The starting design is a 91-residue minibinder that lays its first strand along a thiol-disulfide isomerase/thioredoxin from Microbacteriaceae. The structures and binding effects described here may be plausible, but all are computed and none has been measured.

Target sequence: MKRLSTIALTAALGLLLTGCTGTLGGADALPDALSDGAGASDAVVSESVPAPKFTAALTDGTVVASEELFTGRVSLVQFMASWCTQCEEQSRLVVETAERYGDDVQVVFVGSDSDDPDDLQAFLRDNASGVPVVIDPDGSIFQRYAVAEPPVTAVIDAGGGIVRMWPGGASQEQLDTELDGLLG

Starting design: MKYILFESGDYFIIYAINDDDEAIPLNQIILEDDTIKIYGRGALAIFNSKKSPEEIAKELLEYVKERAKEEGKSKKEILKEFLEKLLEKLQ

Here is the predicted structure of the unmutated complex.
């Protein structure tokens, strides 16, 4: 039987494995910013990825650079929007979790570019009072962090590396396990 | 150029790391109960298919479900193995 699953994806995978699939095997759609690095590559499975860089305003008008924002402490980063059905509970969970870890863990919110400013402010008053909130006015921060839809919860270690991302949010156990591992 | 498969639960991101050590996401692959979602333009080139991302996701889900049954592995384990092999072939 046997070769049944192999047949279906062997045809698709065979196109990829042989490198003879009508285009130049993965090089044809890469962004221009990556073209200089199009030499031979090795695939690597990684436990962390450098957090994408940005400069942005917080909701209080303060301008921050991500490299300064995300180094020195573990960060729980919550990508959210006020219209997002699951974001209220996730935001409260993230804030409560960081409070239990004290000064070892900070929380940073990133607000969706599609959010109404007044709705965002109301959401933050109710769910995340006192938390730094990054404004993403053109959606580029969501895009750079590979966030398609809120909520997404991310953990960035003290060195500025993303070590965990949970689309749809995280459970309390997931957060505790990850933070205990980073701080232990 | 280096390609990295970042894994976080059922969420996979294919990154390209440029010469300045910046990570550029090419694709997001999300495994849910009975779907695979594929986002991102750059990794369509990595899959190198005339099929749409939706068609690739449906075929990949069928493959993952069948191989998981045959091998007694989770769908996530099979998907991860597939993505690892795919990235190895792009070298």
């Amino acid at each position: 039987m046997k070769r049944l699953s192999t047949i279906a994806l062997t045809a698709a995978l065979g196109l990829l494995l042989t490198g003879c699939t009508g285009t130049l095997g993965g090089a044809d759609a890469l962004p221009d910013a990556l073209s200089d690095g199009a030499g031979a590559s090795d695939a690597v499975v990684s436990e962390s990825v450098p957090a994408p860089k940005f400069t942005a305003a917080l909701t209080d008008g303060t301008v921050v650079a991500s490299e300064e924002l995300f180094t020195g402490r573990v960060s729980l980063v919550q990508f959210m929007a006020s219209w997002c059905t699951q974001c209220e509970e996730q935001s409260r969970l993230v804030v409560e979790t960081a409070e239990r870890y004290g000064d070892d863990v900070q929380v940073v919110f990133v607000g969706s570019d599609s959010d109404d400013p007044d709705d965002l402010q109301a959401f933050l008053r109710d769910n995340a009072s006192g938390v730094p909130v990054v404004i993403d006015p053109d959606g580029s921060i969501f895009q750079r962090y590979a966030v398609a839809e809120p909520p997404v919860t991310a953990v960035i270690d003290a060195g500025g590396g993303i070590v965990r991302m949970w689309p749809g949010g995280a459970s309390q156990e997931q957060l505790d396990t990850e933070l205990d591992g980073l701080l232990g | 150029m280096k390609y990295i498969l970042f894994e976080s639960g059922d969420y996979f991101i294919i990154y390209a790391i440029n010469d300045d050590d910046e990570a550029i996401p090419l694709n997001q692959i999300i495994l849910e109960d009975d779907t695979i979602k594929i986002y991102g333009r750059g990794a369509l080139a990595i899959f190198n298919s005339k099929k749409s991302p939706e068609e690739i996701a449906k075929e990949l889900l069928e493959y993952v479900k069948e191989r998981a049954k045959e091998e007694g592995k989770s769908k996530k384990e099979i998907l991860k193995e597939f993505l690892e092999k795919l990235l190895e072939k792009l070298q």

In the binder's first strand, L5 makes backbone hydrogen bonds with target V44 and S46, F6 rests on a largely hydrophobic patch around target V49 and I162, and S8 meets target R164 and M165. The second strand adds Y11, I13 and Y15, the third and fourth reach the target's R144 to A148 stretch, and the second helix leans on target A43 and V45. Each round makes swaps in the running best binder, initially this one.

Round 1 swaps Q to E at position 28 and F to Y at position 82. Q28, in the third strand, touches target A146, while F82, in the second helix, has no stable partner. Predicted binding is reduced. No reliable pose emerges, so any cost of the new charge or hydroxyl is conjecture.

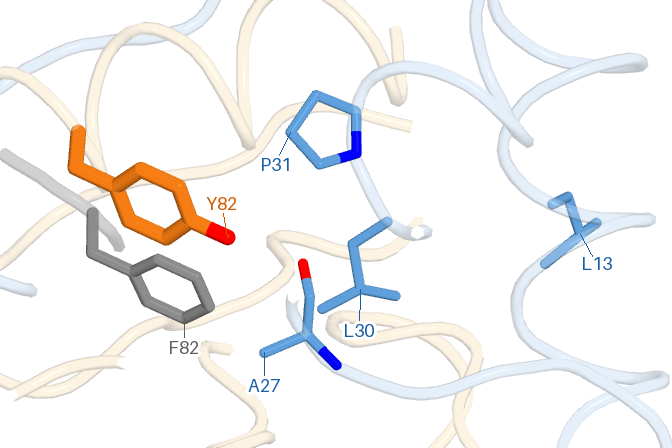
F to Y at position 82 near target A27, L30 and P31, with the old side chain gray, the new one orange and target residues blue. Dashes in these pictures mark polar contacts in a single prediction; some don't hold up in repeat predictions, and the text doesn't count them.

Round 2 tries P to V at position 25, R to Y at position 41 and N to E at position 48. P25 lies against target R144 and A146, R41 has no lasting contact, and N48 grazes target G26. Predicted affinity is much lower, and the binder cannot be placed with confidence. Losing proline's rigid ring at the interface is one possible cause.

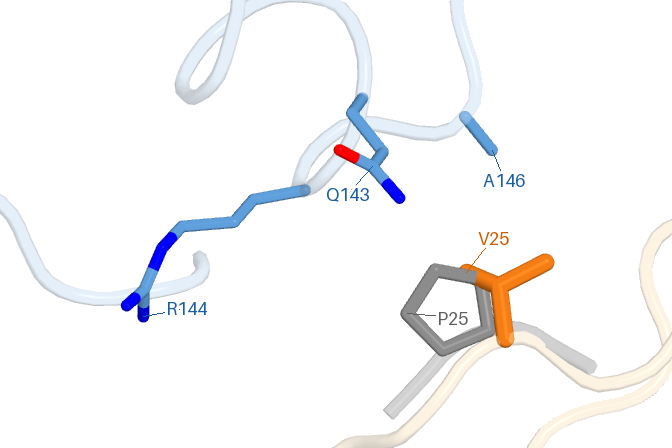
P to V at position 25, overlaid on the earlier pose beside target R144 and A146.

Round 3 tests R to Y at position 41 alone, replacing that unengaged fourth-strand arginine. Predicted binding is essentially unchanged, and the starting design stays. In a shifted pose, Y41 meets target A146 and binder I30 reaches target P167, apparently for little net gain.

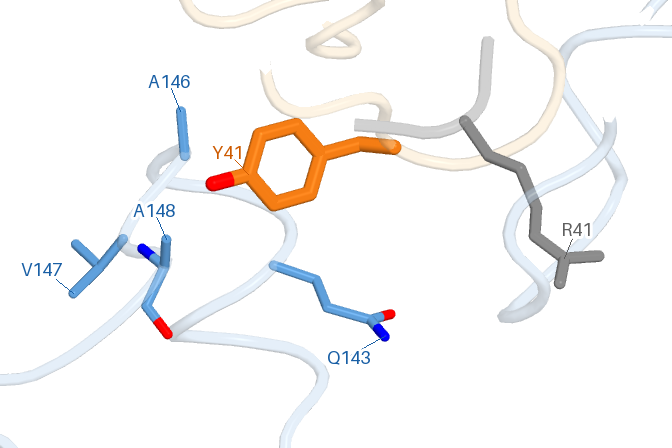
R to Y at position 41, shown in the new pose with target Q143, A146 and A148.

Round 4 pairs R to Y at position 41 with D to N at position 21, where the aspartate only brushes target P50. The pair is predicted to be tolerated, without clear benefit, and is not kept. Y41 now touches target Q143 and binder K89 finds target A33, while N21 remains peripheral.

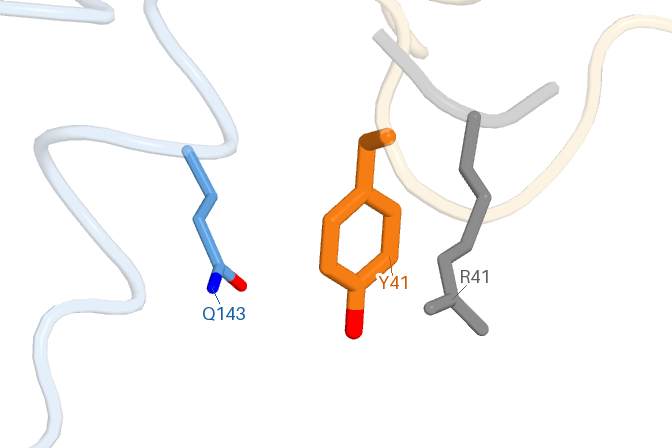
R to Y at position 41, shown in the new pose beside target Q143.

Round 5 swaps I to V at position 4, Y to L at position 11 and E to K at position 84. I4 touches target V44 and S46, and E84 touches target V45. Y11 covers target M165 and P167 and hydrogen-bonds to the backbone of target A146. Predicted binding is greatly improved, making this the running best.

V4 retains target S46, K84 retains target V45, and L11 still covers target M165 and P167 without the hydrogen bond. As the pose shifts, binder I30 gains target P167 and binder Q28 leaves target A146. Leucine may suit the nonpolar methionine and proline better, and lysine may suit the acidic neighborhood of target D42, but their shares cannot be separated.

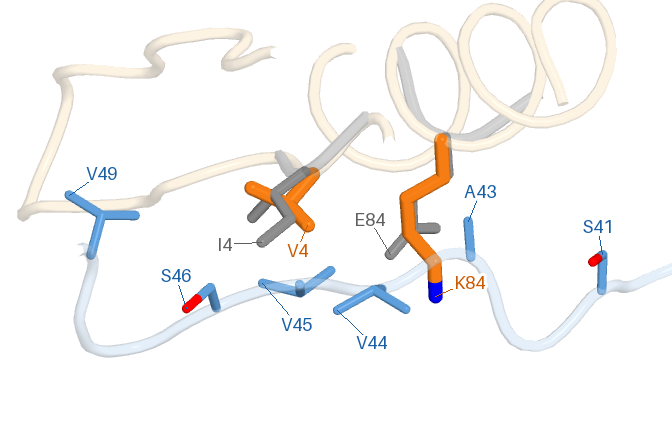
E to K at position 84 and I to V at position 4, shown in the new pose with target V44, V45 and S46.

Round 6 makes S to N at position 8 and L to V at position 11. S8 hydrogen-bonds to the backbone of target M165, and L11 rests on target M165 and P167. The swaps are predicted to weaken binding sharply, leaving no dependable pose. Asparagine may not reproduce serine's bonding geometry, and valine may be too short for the patch.

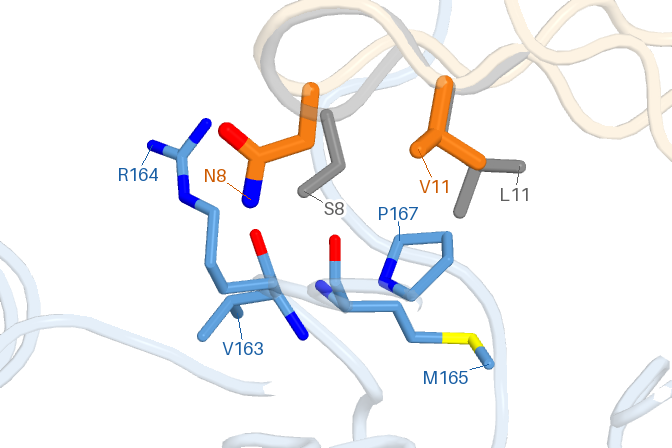
S to N at position 8 and L to V at position 11, overlaid on the earlier pose with target R164, M165 and P167.

Round 7 brings L to Q at position 5 and E to K at position 22. L5 pairs with the target backbone, and E22 forms a salt bridge with target K53. The combination is computed to be highly unfavorable, and its pose is uncertain. Lysine would turn an attraction into a repulsion, while glutamine may support the paired strand less well.

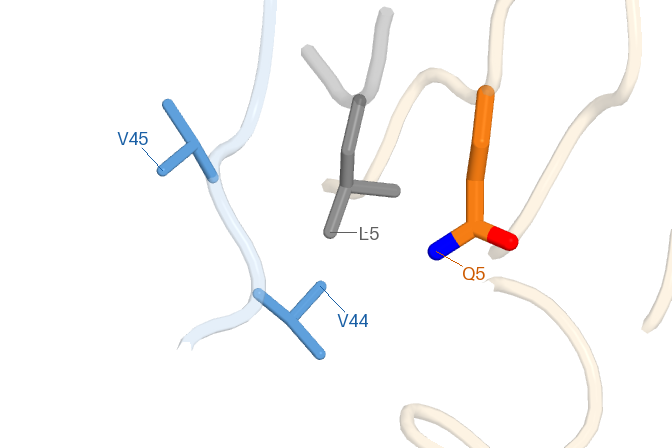
L to Q at position 5 beside target V44 and V45.

Round 8 swaps L to Q at position 11, E to Q at position 59 and E to F at position 88. L11 covers target M165 and P167, E59 has no regular contact, and E88 hydrogen-bonds to the backbone of target S41. Predicted affinity is far lower, with no trustworthy pose. Plausibly, a polar amide suits the nonpolar patch poorly, and phenylalanine cannot replace glutamate's hydrogen bond.

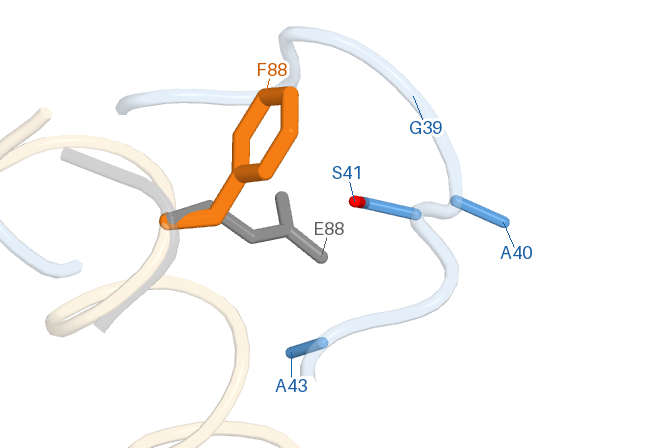
E to F at position 88, overlaid on the earlier pose near target A40, S41 and A43.

Round 9 tries E to S at position 7, G to F at position 9 and K to N at position 89. E7 and G9 skim the target around R164, while K89 lies against target A33 and D36. Predicted binding is reduced. Yet F9 gains target R164 and W166, N89 bonds to the backbone of target L34, and binder E88 reaches target V44. The contacts do not readily explain the decline.

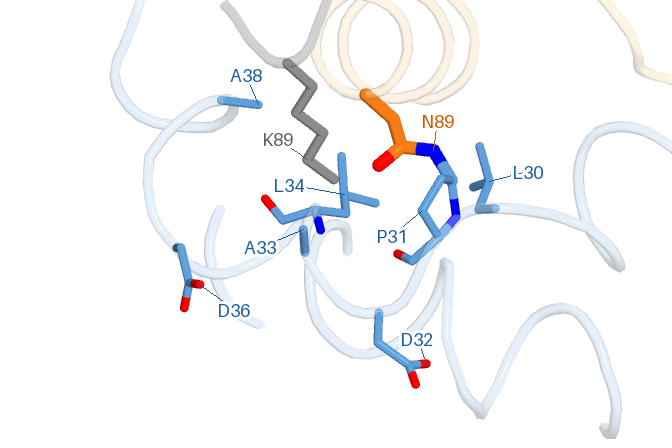
K to N at position 89 near target A33, L34 and D36.

Round 10 combines F to W at position 6 with F to Y at position 82. F6 sits among target V49, I162 and V163, and F82 by now touches target L30 and L34. These swaps are predicted to be severely damaging, and no convincing pose is found. Tryptophan may be too bulky here, and tyrosine's hydroxyl may be unwelcome among leucines.

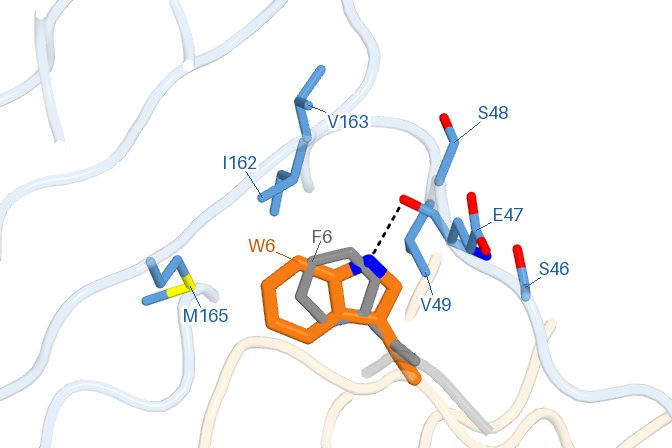
F to W at position 6 among target V49, I162, V163 and M165.

Round 11 returns to D to N at position 21 and R to Y at position 41, now on the round 5 design. D21 still grazes target P50, and R41 is still unengaged. Predicted affinity is higher, and both swaps join the running best. N21 stays marginal, but Y41 spans target Q143 and A146 together, and binder K84 gains target S41. Since the pair was neutral in round 4, the round 5 swaps probably position the binder to profit from it.

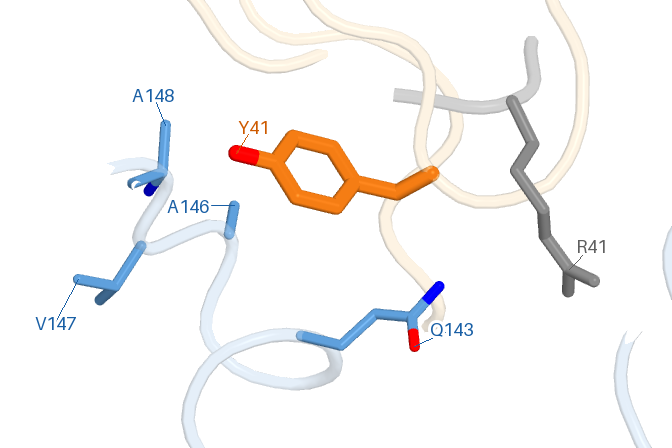
R to Y at position 41 with target Q143, A146, V147 and A148.

Round 12 swaps N to K at position 48 and E to L at position 59. N48, in a loop, contacts target T21 and L24, while E59, in the first helix, brushes target A27, D28 and L30. Predicted binding is about unchanged, so neither is kept. L59 settles on target L30, but K48 disengages and binder I13 loses target A146, so gains and losses may cancel.

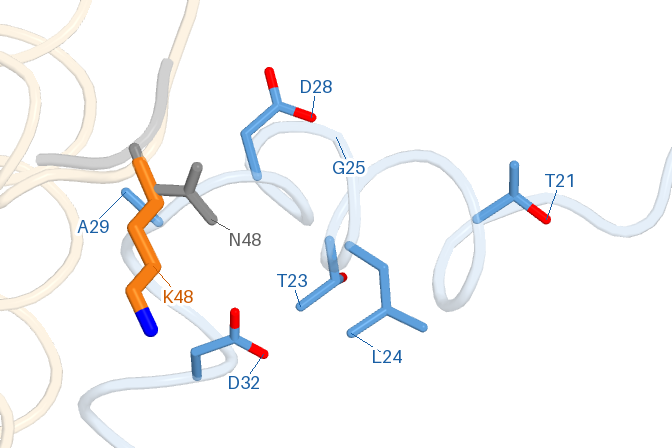
N to K at position 48 near target T21, L24 and D28.

Round 13 makes S to I at position 8 and N to M at position 48, replacing the serine bonded to target M165 and the asparagine beside target T21 and L24. Predicted binding is greatly reduced, and the pose is unresolved. Position 48 has just tolerated losing its contacts, so suspicion falls on isoleucine, which is bulkier than serine and lacks its hydroxyl.

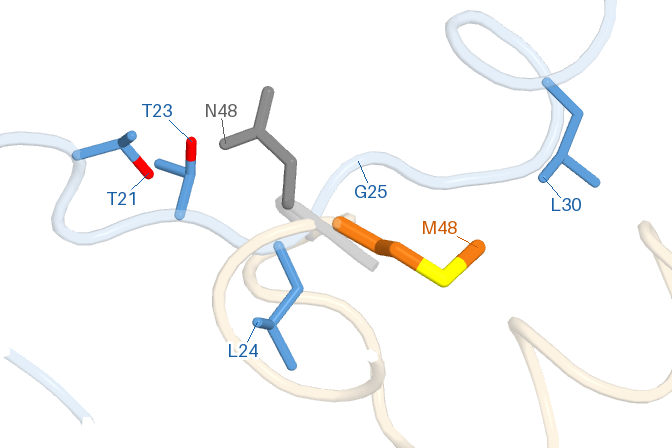
N to M at position 48, overlaid on the earlier pose near target T21 and L24.

Round 14 is a single swap, Y to W at position 15, where the second-strand tyrosine touches only target V49. It is predicted to strengthen binding and enters the running best. W15 keeps that contact and adds target P52, Y145 and I162, while binder N21 closes onto target P50. The larger ring seems to fill a hydrophobic hollow that tyrosine only partly covers.

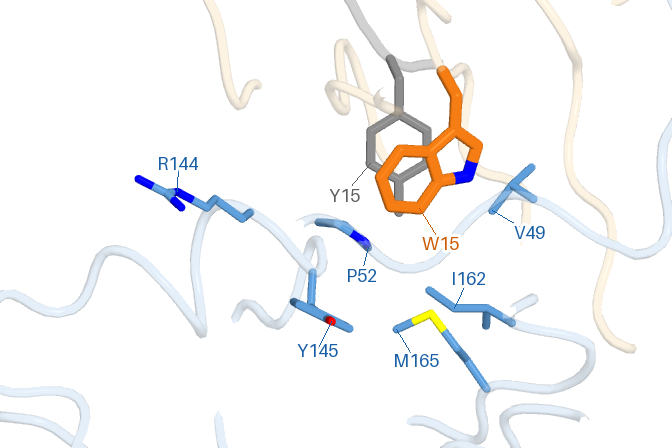
Y to W at position 15 among target V49, P52, Y145 and I162.

Round 15 tries V to I at position 4, L to S at position 5 and E to H at position 59. V4 touches target S46, L5 pairs with the target backbone and rests on target V45, and E59 skims target A29 and L30. The set is computed to be very unfavorable. H59 finds target C20, but I4 and S5 both come away, and binder E22 loses its salt bridge to target K53. Isoleucine made contact in the starting design, so serine is the likelier reason the strand lets go.

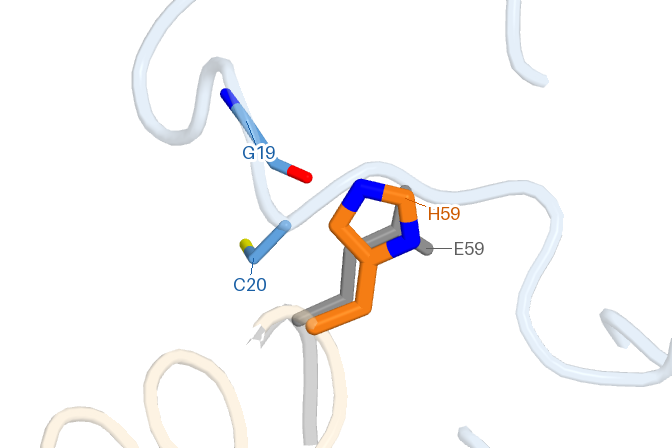
E to H at position 59, shown in the new pose beside target G19 and C20.

Round 16 swaps E to D at position 22 and L to V at position 87. E22 holds the salt bridge to target K53, and L87 lightly touches target A43 and V44. The pair is predicted to be advantageous and is carried forward. D22 bonds to the backbone of target K53 and forms a salt bridge with target R144, while V87 nestles against target V44. Binder I17 gains target P50, and the backbones of binder D20 and A23 bond to target K53 and R144, respectively. Shorter side chains may let the surfaces draw closer.

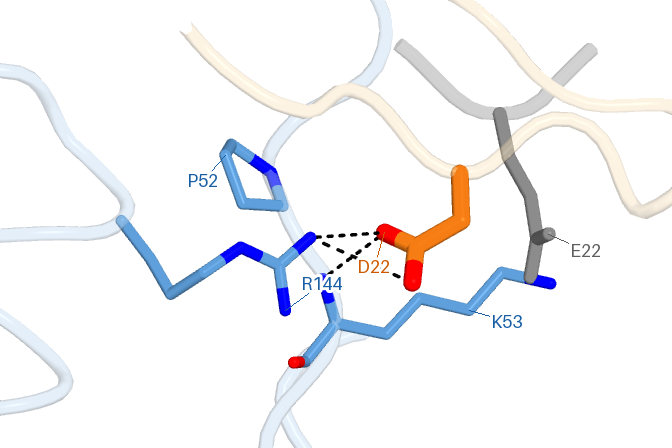
E to D at position 22 with target P52, K53 and R144.

Round 17 makes S to E at position 8, G to A at position 9 and W to F at position 15. S8 bonds to the backbone of target M165, G9 grazes target R164, and W15 occupies its hollow. Predicted affinity is much lower. E8 trades the hydrogen bond for a salt bridge with target R164, A9 has no stable contact, and F15 keeps only target V49. Binder L11 and I13 also lose target M165, suggesting that the new charge pair cannot make up for the lost fit.

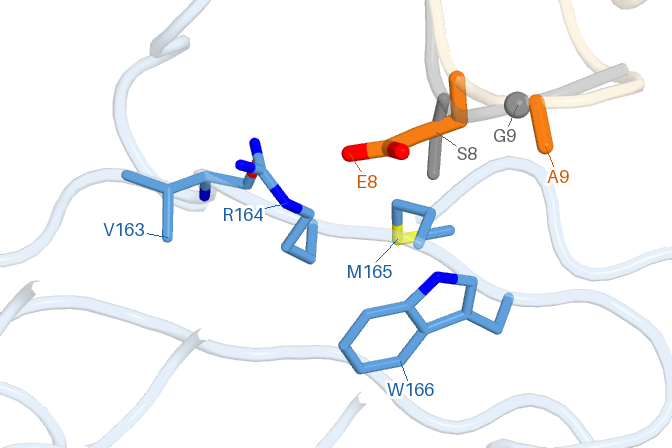
S to E at position 8 and G to A at position 9 near target R164, M165 and W166.

The best design overall comes from round 16, with predicted binding greatly improved over the start. It carries V4, L11, W15, N21, D22, Y41, K84 and V87.

Final design: MKYVLFESGDLFIIWAINDDNDAIPLNQIILEDDTIKIYGYGALAIFNSKKSPEEIAKELLEYVKERAKEEGKSKKEILKEFLKKLVEKLQ

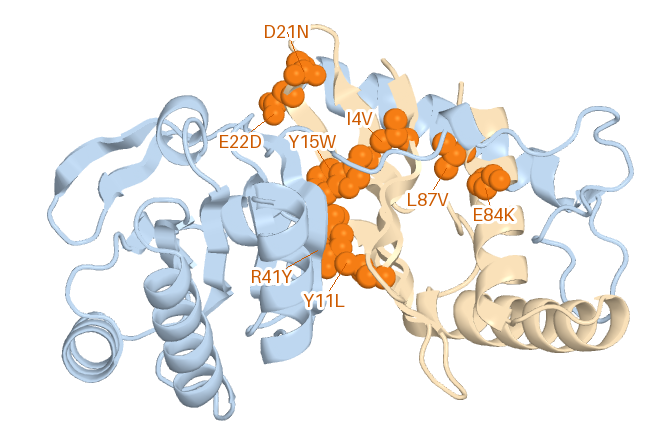
The final complex, with the target pale blue, the binder pale orange and side chains that differ from the start as orange spheres.

Against this target, the predictions favor a first strand paired with target V44 and S46, carrying leucine at binder position 5, phenylalanine at 6 and a small, hydrogen-bonding serine at 8. Beside it, they favor leucine at 11 over target M165 and P167, and tryptophan at 15 against target V49, P52, Y145 and I162. The tryptophan is the only gain traced to a single swap, so the other preferences are inferred from combinations.

Around this core, the favored binder has aspartate at 22 between target K53 and R144, proline at 25 and, depending on context, tyrosine at 41. Its second helix offers K84 to target D42, a compact V87 to target V44 and E88 to the backbone of target S41. The predictions argue against polar replacements for the leucines at 5 and 11, extra bulk at 6 or 8, a smaller ring at 15, positive charge at 22 and an added hydroxyl at 82. New contacts at the rim are not expected to compensate for loosening the core.